# An antibody Fv against a Rhodothermales nucleotidyltransferase domain

The chemical problem at this site is a mixed surface. Nonpolar side chains from helices and a neighbouring strand lie beside acidic loops, so a binder has to bury hydrocarbon without leaving polar groups unpaired. The target is a nucleotidyltransferase domain-containing protein from Rhodothermales.

Target sequence: MSAAPTSPSDDAPPWPTPDPSHVQAAVRQLVDAFDPLRIVVFGSFAREEMHPSSDLDLLVVLPEVDHKRDAAVAMRRELSDLPVSKDIVVATPEEIEARRESTWHIIARALDDGITVYSKDQDHVRATPAR

Starting Fv: VH: QVQLQQSGTELKKPGASVKISCKATGYIFTWYPIEWIKQRPGHGLEWIGEIDPKDGETNYNENFKGKATFTANTSSNTVYMQLSSLTSEDSAVYYCARIFLFINFYYWGQGTLVTVSA VL: DIVMTQSQKFMSTSVGDRVSVTCKASQNIKNYLAWYQEKPGQSPKTLIYSASIRYSGVPDRFTGSASGTDFTLTITNVQSEDLAEYFCQQYSDTPLTFGGGTKLEIK

In silico complex, binder last:
Amino acid sequence: MSAAPTSPSDDAPPWPTPDPSHVQAAVRQLVDAFDPLRIVVFGSFAREEMHPSSDLDLLVVLPEVDHKRDAAVAMRRELSDLPVSKDIVVATPEEIEARRESTWHIIARALDDGITVYSKDQDHVRATPAR
Amino acid sequence: QVQLQQSGTELKKPGASVKISCKATGYIFTWYPIEWIKQRPGHGLEWIGEIDPKDGETNYNENFKGKATFTANTSSNTVYMQLSSLTSEDSAVYYCARIFLFINFYYWGQGTLVTVSA
Amino acid sequence: DIVMTQSQKFMSTSVGDRVSVTCKASQNIKNYLAWYQEKPGQSPKTLIYSASIRYSGVPDRFTGSASGTDFTLTITNVQSEDLAEYFCQQYSDTPLTFGGGTKLEIK
Repeated sequence: MSAAPTSPSDDAPPWPTPDPSHVQAAVRQLVDAFDPLRIVVFGSFAREEMHPSSDLDLLVVLPEVDHKRDAAVAMRRELSDLPVSKDIVVATPEEIEARRESTWHIIARALDDGITVYSKDQDHVRATPAR
Repeated sequence: QVQLQQSGTELKKPGASVKISCKATGYIFTWYPIEWIKQRPGHGLEWIGEIDPKDGETNYNENFKGKATFTANTSSNTVYMQLSSLTSEDSAVYYCARIFLFINFYYWGQGTLVTVSA
Repeated sequence: DIVMTQSQKFMSTSVGDRVSVTCKASQNIKNYLAWYQEKPGQSPKTLIYSASIRYSGVPDRFTGSASGTDFTLTITNVQSEDLAEYFCQQYSDTPLTFGGGTKLEIK
């Protein structure tokens, strides 16, 4: 993205619109720091509806987590060098299964309209050859 | 809603050239490369190459260097593929497609049939 | 170039059955594999990416799996609208390459 000159208006948004390079950087940094099972981009980015004030919405799946709020804070701190507004939801596989039928829950929404951009099990997604 | 709309059927003589268009709507055109794929019955699918409309950078399958040339017009959100020196082996359906991030072909155009006959 | 082999070019099945389409890569491609469905008269549509992840809106009766360089698309509870040709495709390295396709007939 070649930068246009800044607008003379003082009403410019405080954050640039998240773009694909921000997603790639976030995935790289989160994988390196937290070794997640899966990362899902959801919300307006995944729906191709990004606008200047849009957030980058990420669902990060960990095998287990003691405190989800502490994990989300740590992930936001890890991504502090990305100059975009971001929203991080942390989940476990057990929570995903428990929320599968809850169409209003943030985890279910993320899975319904989200796009998985990272999966840890790159060439081994099953324990048995038949399934 | 993401759409890739291709130009219509082409009937050409050997030795001619053809230019196929692919108009992209529903997303930020310069964010993603556009891929081109050839489908010929009995020969499966072949990746021709890609163009990044952000800077016009191209990457061609070696088998199509000299045959295919990609260009992009950011004013009209349109990518073009020109095929030169047409032979009967160029008769095929040609698709444009777009990836999503580093995930492969998420969106496909409707295809453009090119027929080369004497 | 990475060769993708779909050894079965034609398969026949019945509504309600389970069928598996196989694809073999000539070298390690990790999980950089996609499955496409091409119905008669339509352009290809993405079913699976990253070997096992369903594209948005794809029914969960379609599943992808891998064992080493062997990849499988499994369709459970086959429906009449699943009549199509199925292609695997690797995106581990350029040139991007496709399997030869497997035509699924529903009887």

Every binding verdict here rests on predicted structures, so geometry and outcomes alike are computed rather than measured. H: and L: mark the binder's heavy and light chains, and unprefixed residues belong to the target. Numbering is sequential along each chain.

Initially, CDR-H3 reaches the helices around Val23 and Ala46 and the strand from Ile115 to Val117. CDR-H1 lies over Pro20, and the light chain meets Thr116.

## H:Phe100 to Tyr and H:Phe102 to Leu

In CDR-H3, H:Phe100 rests against Ala46, Glu48 and Ile115, and H:Phe102 against Gln24 and Val117. Under these two mutations, predicted binding is worse, and the starting sequence remains the parent. The variant has no reliable placement on the target. Either an awkwardly buried hydroxyl or the loss of a ring could be responsible.

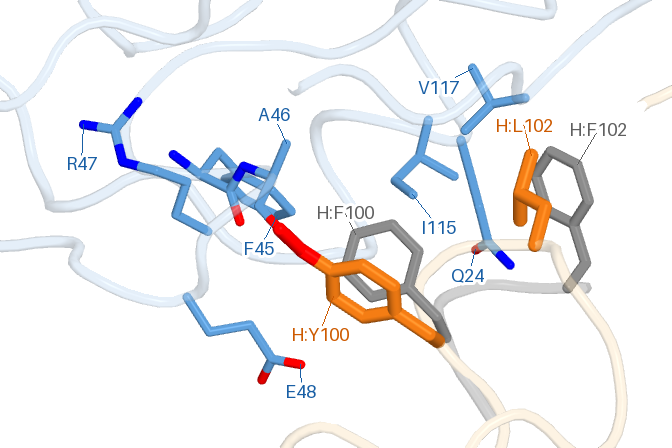
H:Phe100 to Tyr and H:Phe102 to Leu near Gln24, Ala46, Glu48, Ile115 and Val117, with old side chains gray, new ones orange and target residues blue. The close-ups each come from a single predicted structure, whose polar contacts are dashed; the text goes by what most predictions agree on, which may be fewer bonds.

## H:Gly26 to Ala and H:Phe102 to Trp

H:Gly26 in CDR-H1 only grazes Glu48, while H:Phe102 meets Gln24 and Val117. Engineered into the parent sequence, the pair tightens predicted binding, and both mutations are kept.

The indole extends the contact to Val23, Val27 and Pro129 and hydrogen-bonds to the Val117 backbone, while L:Tyr49 picks up Ile115. H:Ala26 still just brushes Glu48. The added packing may help, but alanine could also steady its loop, so the credit cannot be divided.

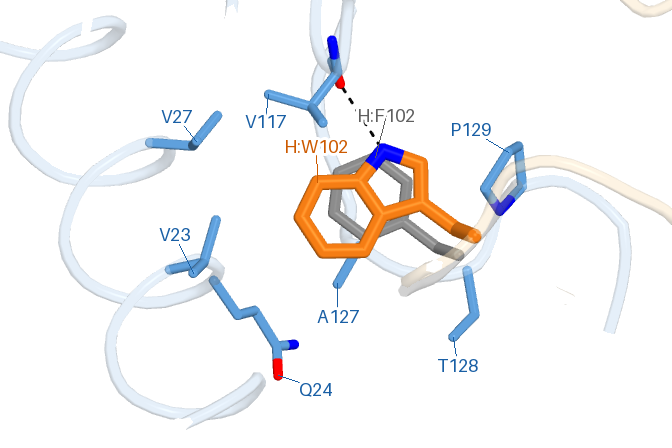
H:Phe102 to Trp beside Val23, Gln24, Val27, Val117 and Pro129.

## H:Ile99 to Lys and H:Ile103 to Leu

In CDR-H3, H:Ile99 lies against Arg131, and H:Ile103 skims Ile115 and Thr116. If these mutations are introduced, the target is predicted to find the Fv a tighter partner. Both join the parent sequence.

H:Lys99 has no persistent target contact, whereas H:Leu103 settles against Val117. Moving the side-chain branch outward may suit the strand better, although the lysine could contribute indirectly.

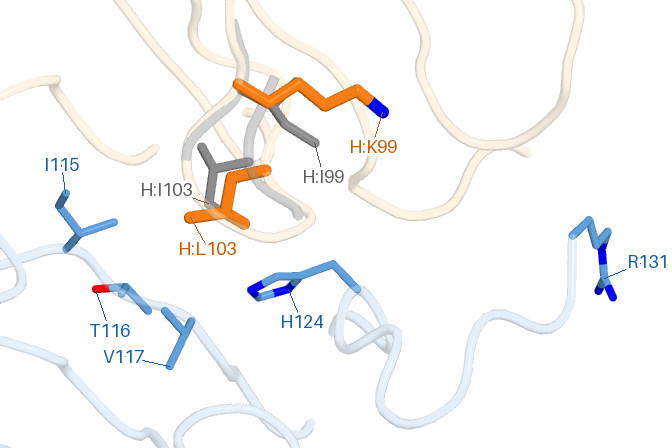
H:Ile99 to Lys and H:Ile103 to Leu, with Ile115, Thr116, Val117 and Arg131.

## H:Arg98 to Phe and H:Trp102 to His

H:Arg98, at the base of CDR-H3, forms a salt bridge with Glu48. H:Trp102 covers Val23, Gln24, Val27 and Val117 and bonds to the strand backbone. Under this pair, computed binding is far worse, and the parent stands.

No dependable pose emerges. Phenylalanine cannot compensate the carboxylate's charge, which is a plausible cause, but the simultaneous change to a smaller, more polar ring prevents a firm assignment.

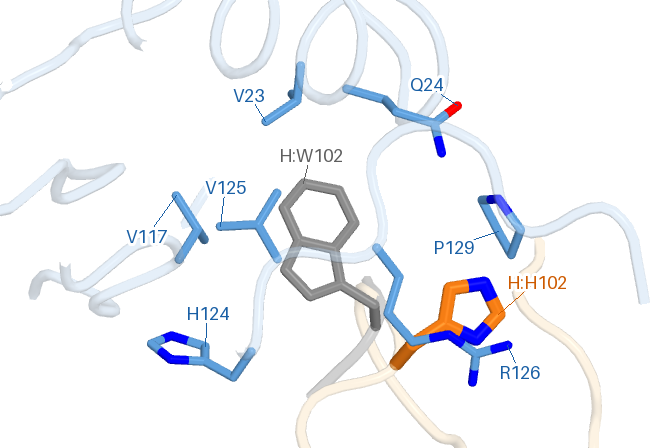
H:Trp102 to His, laid onto the earlier design's pose near Val23, Gln24 and Val117.

## H:Phe100 to Leu and L:Tyr49 to Phe

H:Phe100 sits among Phe45, Ala46, Glu48 and Ile115. The framework residue L:Tyr49 lies on Ile115 and Thr116, hydrogen-bonding to the Thr116 backbone. Together, the mutations greatly loosen predicted binding and are discarded.

The model cannot place this variant with confidence. Both replacements are hydrophobic, but one gives up a flat ring and the other a hydroxyl, and either loss might matter.

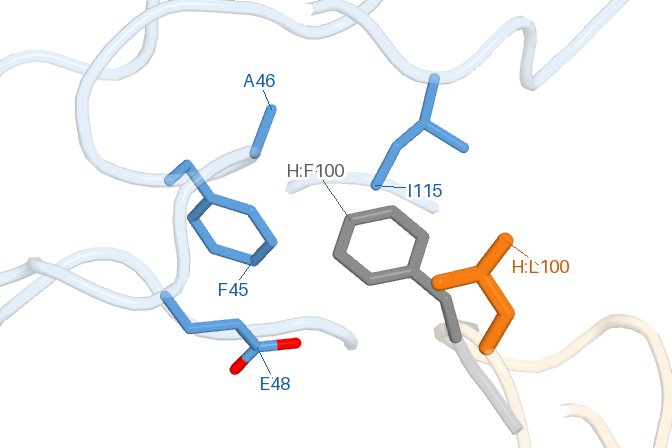
H:Phe100 to Leu among Phe45, Ala46, Glu48 and Ile115.

## H:Trp102 to Asp

This mutation alone replaces the indole that spans Val23, Gln24, Val27 and Val117 with a small acid. With it in place, the target is expected to find the Fv an essentially unchanged partner. The parent keeps tryptophan.

H:Asp102 makes only glancing contact with Gln24, while H:Trp31 gains Met50 and H:Phe100 gains Val41. Those adjustments may compensate. The indole's packing and backbone hydrogen bond thus appear dispensable in this background, however convincing they look.

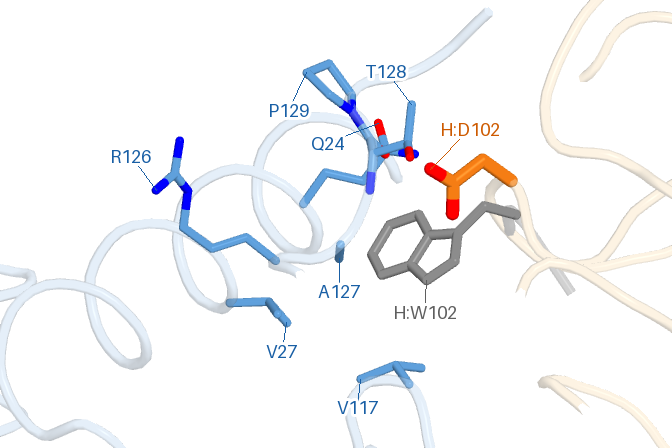
H:Trp102 to Asp near Gln24, Val27 and Val117.

## H:Tyr32 to Phe and L:Asn31 to Tyr

H:Tyr32 in CDR-H1 leans on Pro20, while L:Asn31 in CDR-L1 has no stable target contact in this parent. Under the two mutations, predicted binding is much worse, and neither is retained.

The variant lacks a credible pose. Phenylalanine should still be able to cover proline, so the old contacts offer little explanation. The missing hydroxyl and the added light-chain bulk are both suspects.

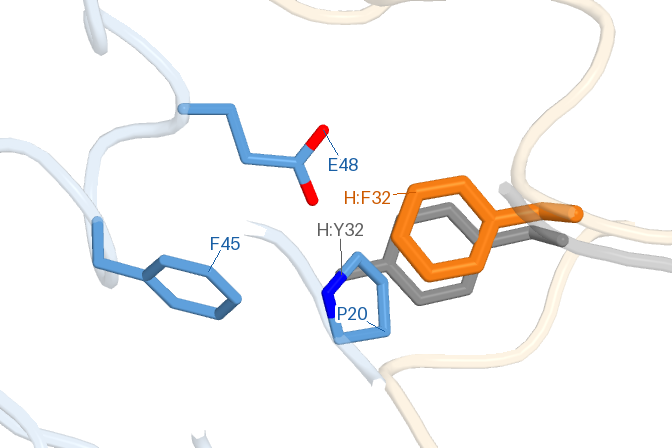
H:Tyr32 to Phe, with Pro20, Phe45 and Glu48.

## H:Tyr32 to Arg

Here the ring on Pro20 is exchanged for a flexible cation, with nothing else altered. Engineered into the parent sequence, the mutation sharply weakens predicted binding, so tyrosine stays.

No well-defined complex results. Although Glu48 is nearby, positive charge apparently cannot replace what tyrosine supplies, perhaps a rigid face for proline together with support for the binder's own loops.

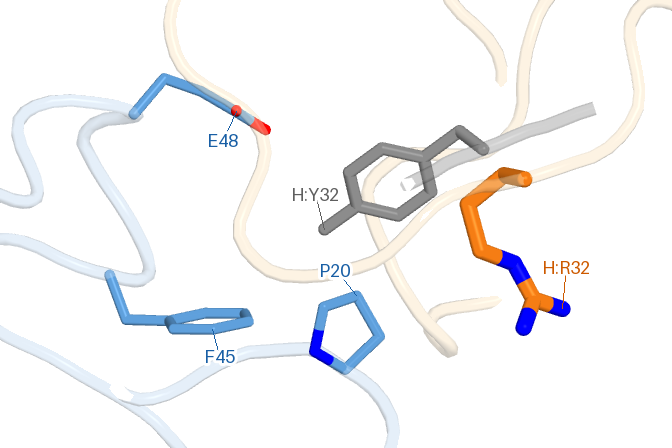
H:Tyr32 to Arg, laid onto the earlier design's pose beside Pro20, Phe45 and Glu48.

## H:Leu101 to Arg and L:Asn31 to Asp

H:Leu101 in CDR-H3 nestles against Pro20, Val23 and Phe45, and L:Asn31 holds no regular contact. If both become charged, the target is predicted to find the Fv a far looser partner. The parent is unchanged.

The placement becomes uncertain. Burying guanidinium among nonpolar side chains would be costly, making arginine the likelier culprit, though the aspartate is not tested separately.

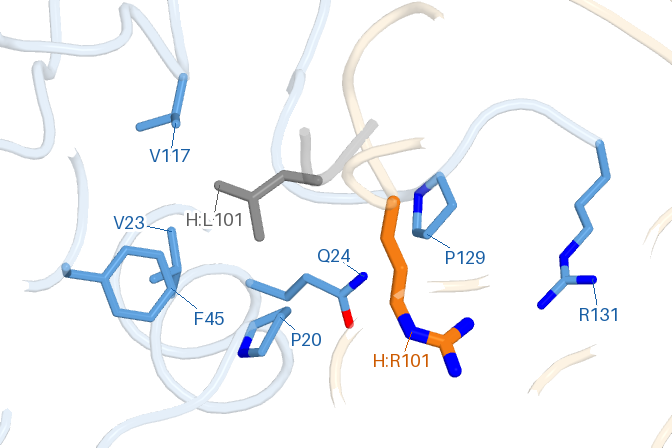
H:Leu101 to Arg near Pro20, Val23, Phe45 and Val117.

## H:Tyr32 to Asn and H:Phe100 to Leu

These mutations remove the ring on Pro20 and the ring among Phe45, Ala46, Glu48 and Ile115. Under the combination, modelled binding is far worse, and both aromatics stay.

There is no trustworthy pose to inspect. The smaller side chains probably leave nonpolar surface poorly covered, but their separate effects are unknown.

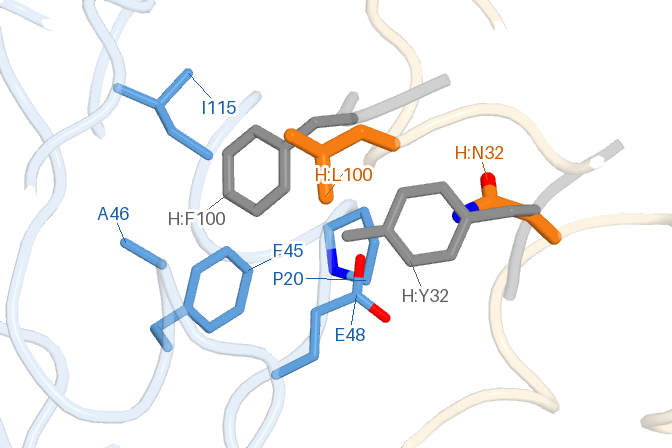
H:Tyr32 to Asn and H:Phe100 to Leu, with Pro20, Phe45, Ala46, Glu48 and Ile115.

## H:Trp31 to Lys

H:Trp31 in CDR-H1 lies along Thr17, Asp19 and Pro20, where a loop enters a helix. Introduced into the parent sequence, lysine greatly loosens predicted binding and is dropped.

The model finds no convincing arrangement. Lysine could in principle pair with Asp19, but this stretch seems to need a broad surface more than a complementary charge.

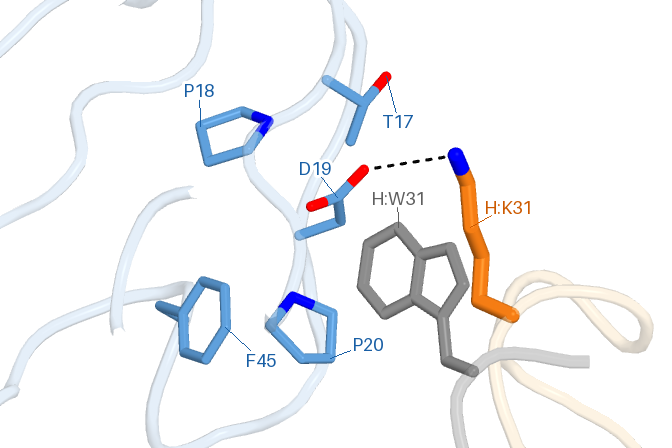
H:Trp31 to Lys alongside Thr17, Pro18, Asp19 and Pro20.

## H:Tyr106 to Gln

H:Tyr106, late in CDR-H3, makes no sustained contact with the target. If glutamine replaces it, the target is expected to find the Fv a far tighter partner. This variant becomes the parent sequence.

H:Gln106 merely brushes Ile115, too little to explain the gain, but the pose shifts. Removing a bulky ring may let the loop, or the whole Fv, seat more favorably.

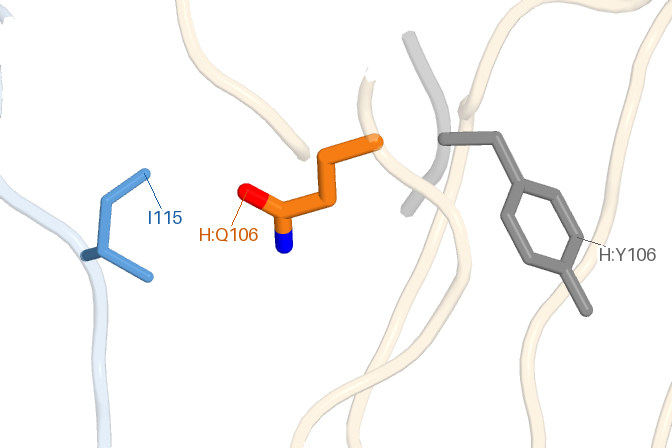
H:Tyr106 to Gln near Ile115.

## H:Leu101 to Val

H:Leu101 now reaches Pro20, Val23, Phe45 and Val117. Under the mutation to valine, predicted binding is worse, and leucine is retained.

H:Val101 keeps Pro20 and Phe45 but loses Val23 and Val117. Being nonpolar is apparently not enough here, since the side chain must also be long enough to bridge helix and strand.

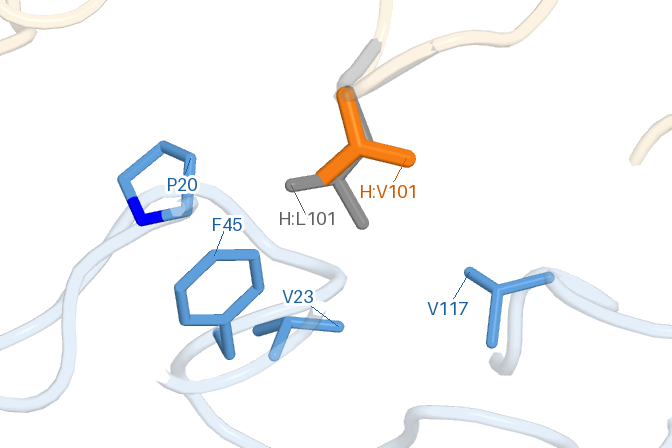
H:Leu101 to Val among Pro20, Val23, Phe45 and Val117.

## H:Ala26 to Gly and H:Trp102 to Phe

These mutations restore two starting residues. H:Ala26 grazes Glu48, while H:Trp102 covers Val23, Gln24, Val27 and Val117. Engineered into the parent sequence, the reversions loosen predicted binding and are rejected.

The pose shifts, and H:Phe102 retains only Gln24 and Val117, without the backbone hydrogen bond. H:Gly26 still skims Glu48. Since aspartate was tolerated at H:102 in an earlier parent, lost indole contacts may not be the whole explanation, and glycine's flexibility could contribute.

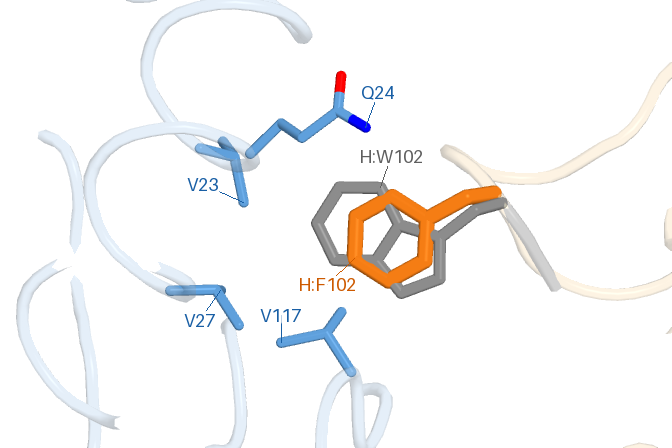
H:Trp102 to Phe beside Val23, Gln24, Val27 and Val117.

## L:Arg54 to Lys

L:Arg54 in CDR-L2 has no lasting target contact. If lysine is substituted, the target is predicted to find the Fv much the same partner, and the parent keeps arginine.

Lysine also stays unengaged, as might be expected for a swap that preserves charge outside the contact surface.

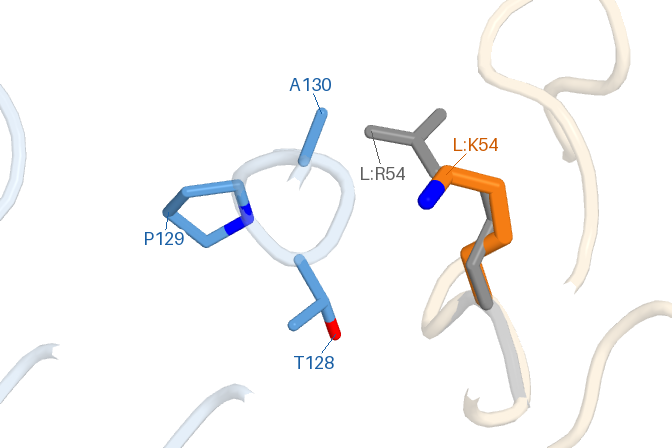
L:Arg54 to Lys, with Thr128, Pro129 and Ala130.

## H:Tyr27 to Phe and H:Phe100 to His

H:Tyr27 in CDR-H1 just reaches Glu48, and H:Phe100 contacts Phe45, Ala46, Glu48 and Ile115. Under this pair, computed binding is far worse, so the parent stands.

H:Phe27 still grazes Glu48. H:His100 keeps Ala46 and Ile115 and hydrogen-bonds to Glu48, but loses Phe45. The new bond may be poor compensation for nonpolar packing, although an effect of the H:27 mutation cannot be excluded.

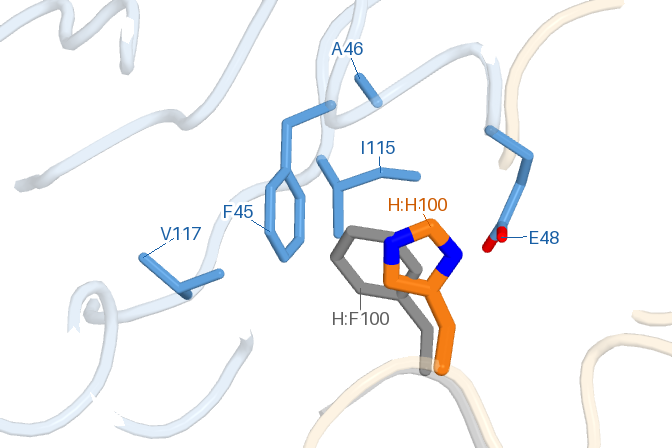
H:Phe100 to His among Phe45, Ala46, Glu48 and Ile115.

## H:Ile28 to Thr and H:Trp31 to Tyr

In CDR-H1, H:Ile28 has no consistent target contact, while H:Trp31 runs along Thr17, Pro18, Asp19 and Pro20. Engineered into the parent sequence, these mutations weaken predicted binding, and neither is adopted.

H:Thr28 remains uninvolved, and H:Tyr31 reaches only Asp19 and Pro20. Reduced coverage is the likely cost, consistent with the lysine variant, though threonine could have an indirect effect.

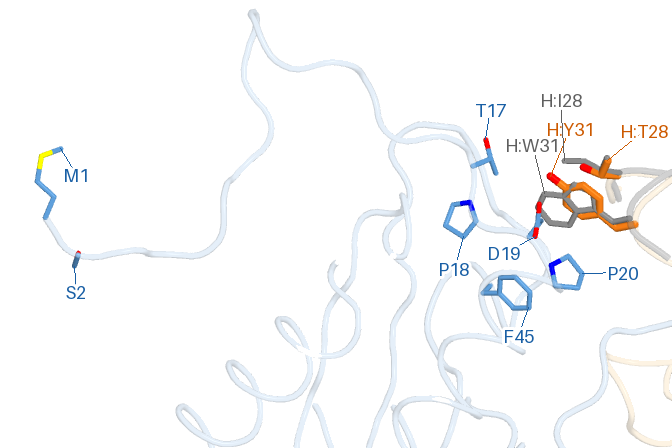
H:Ile28 to Thr and H:Trp31 to Tyr, with Thr17, Pro18, Asp19 and Pro20.

## The resulting Fv and what the predictions favor

The best design is the variant that introduced H:Tyr106 to Gln. It also carries H:Gly26 to Ala, H:Ile99 to Lys, H:Phe102 to Trp and H:Ile103 to Leu. Its interface is confidently modelled, and its predicted binding is far better than that of the starting Fv.

Final sequence: VH: QVQLQQSGTELKKPGASVKISCKATAYIFTWYPIEWIKQRPGHGLEWIGEIDPKDGETNYNENFKGKATFTANTSSNTVYMQLSSLTSEDSAVYYCARKFLWLNFQYWGQGTLVTVSA VL: DIVMTQSQKFMSTSVGDRVSVTCKASQNIKNYLAWYQEKPGQSPKTLIYSASIRYSGVPDRFTGSASGTDFTLTITNVQSEDLAEYFCQQYSDTPLTFGGGTKLEIK

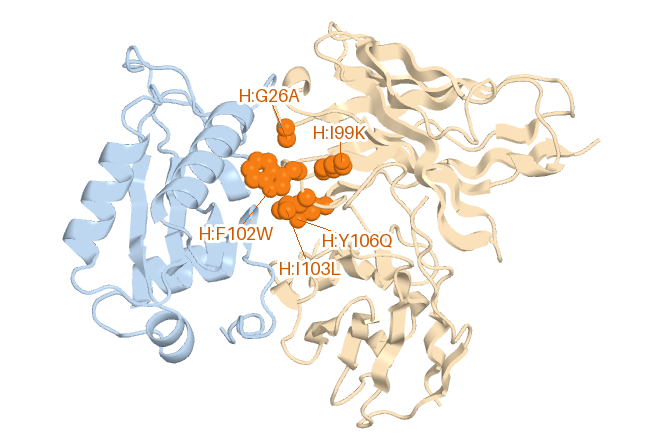
The whole final complex, with the target pale blue, the binder pale orange and side chains that differ from the start as orange spheres.

The predictions favor close, nonpolar coverage of the helices and adjoining strand. Single mutations support tryptophan at H:31 along Thr17 to Pro20, tyrosine at H:32 on Pro20, and leucine at H:101 reaching Val23, Phe45 and Val117. Phenylalanine at H:100 also looks preferred, though it is only ever changed alongside another residue.

Polar partners border this core. H:Arg98 forms a salt bridge with Glu48, and H:Tyr107 hydrogen-bonds to it. L:Tyr49, L:Ser56 and L:Asn31 bond to the backbones of Thr116, Asp112 and Ser119, respectively. These are sensible to preserve, although none is tested alone.

Tryptophan at H:102 is favored together with alanine at H:26, yet the indole appears replaceable. Leucine at H:103, against Val117, is favored together with lysine at H:99. At H:106, glutamine is strongly preferred to tyrosine despite hardly meeting the target.

The changes to avoid, on these predictions, are shrinking the side chains at H:31 and H:101, and trading the packing residues around Pro20 and Phase45's nonpolar patch for charged or polar ones simply because an acid lies nearby.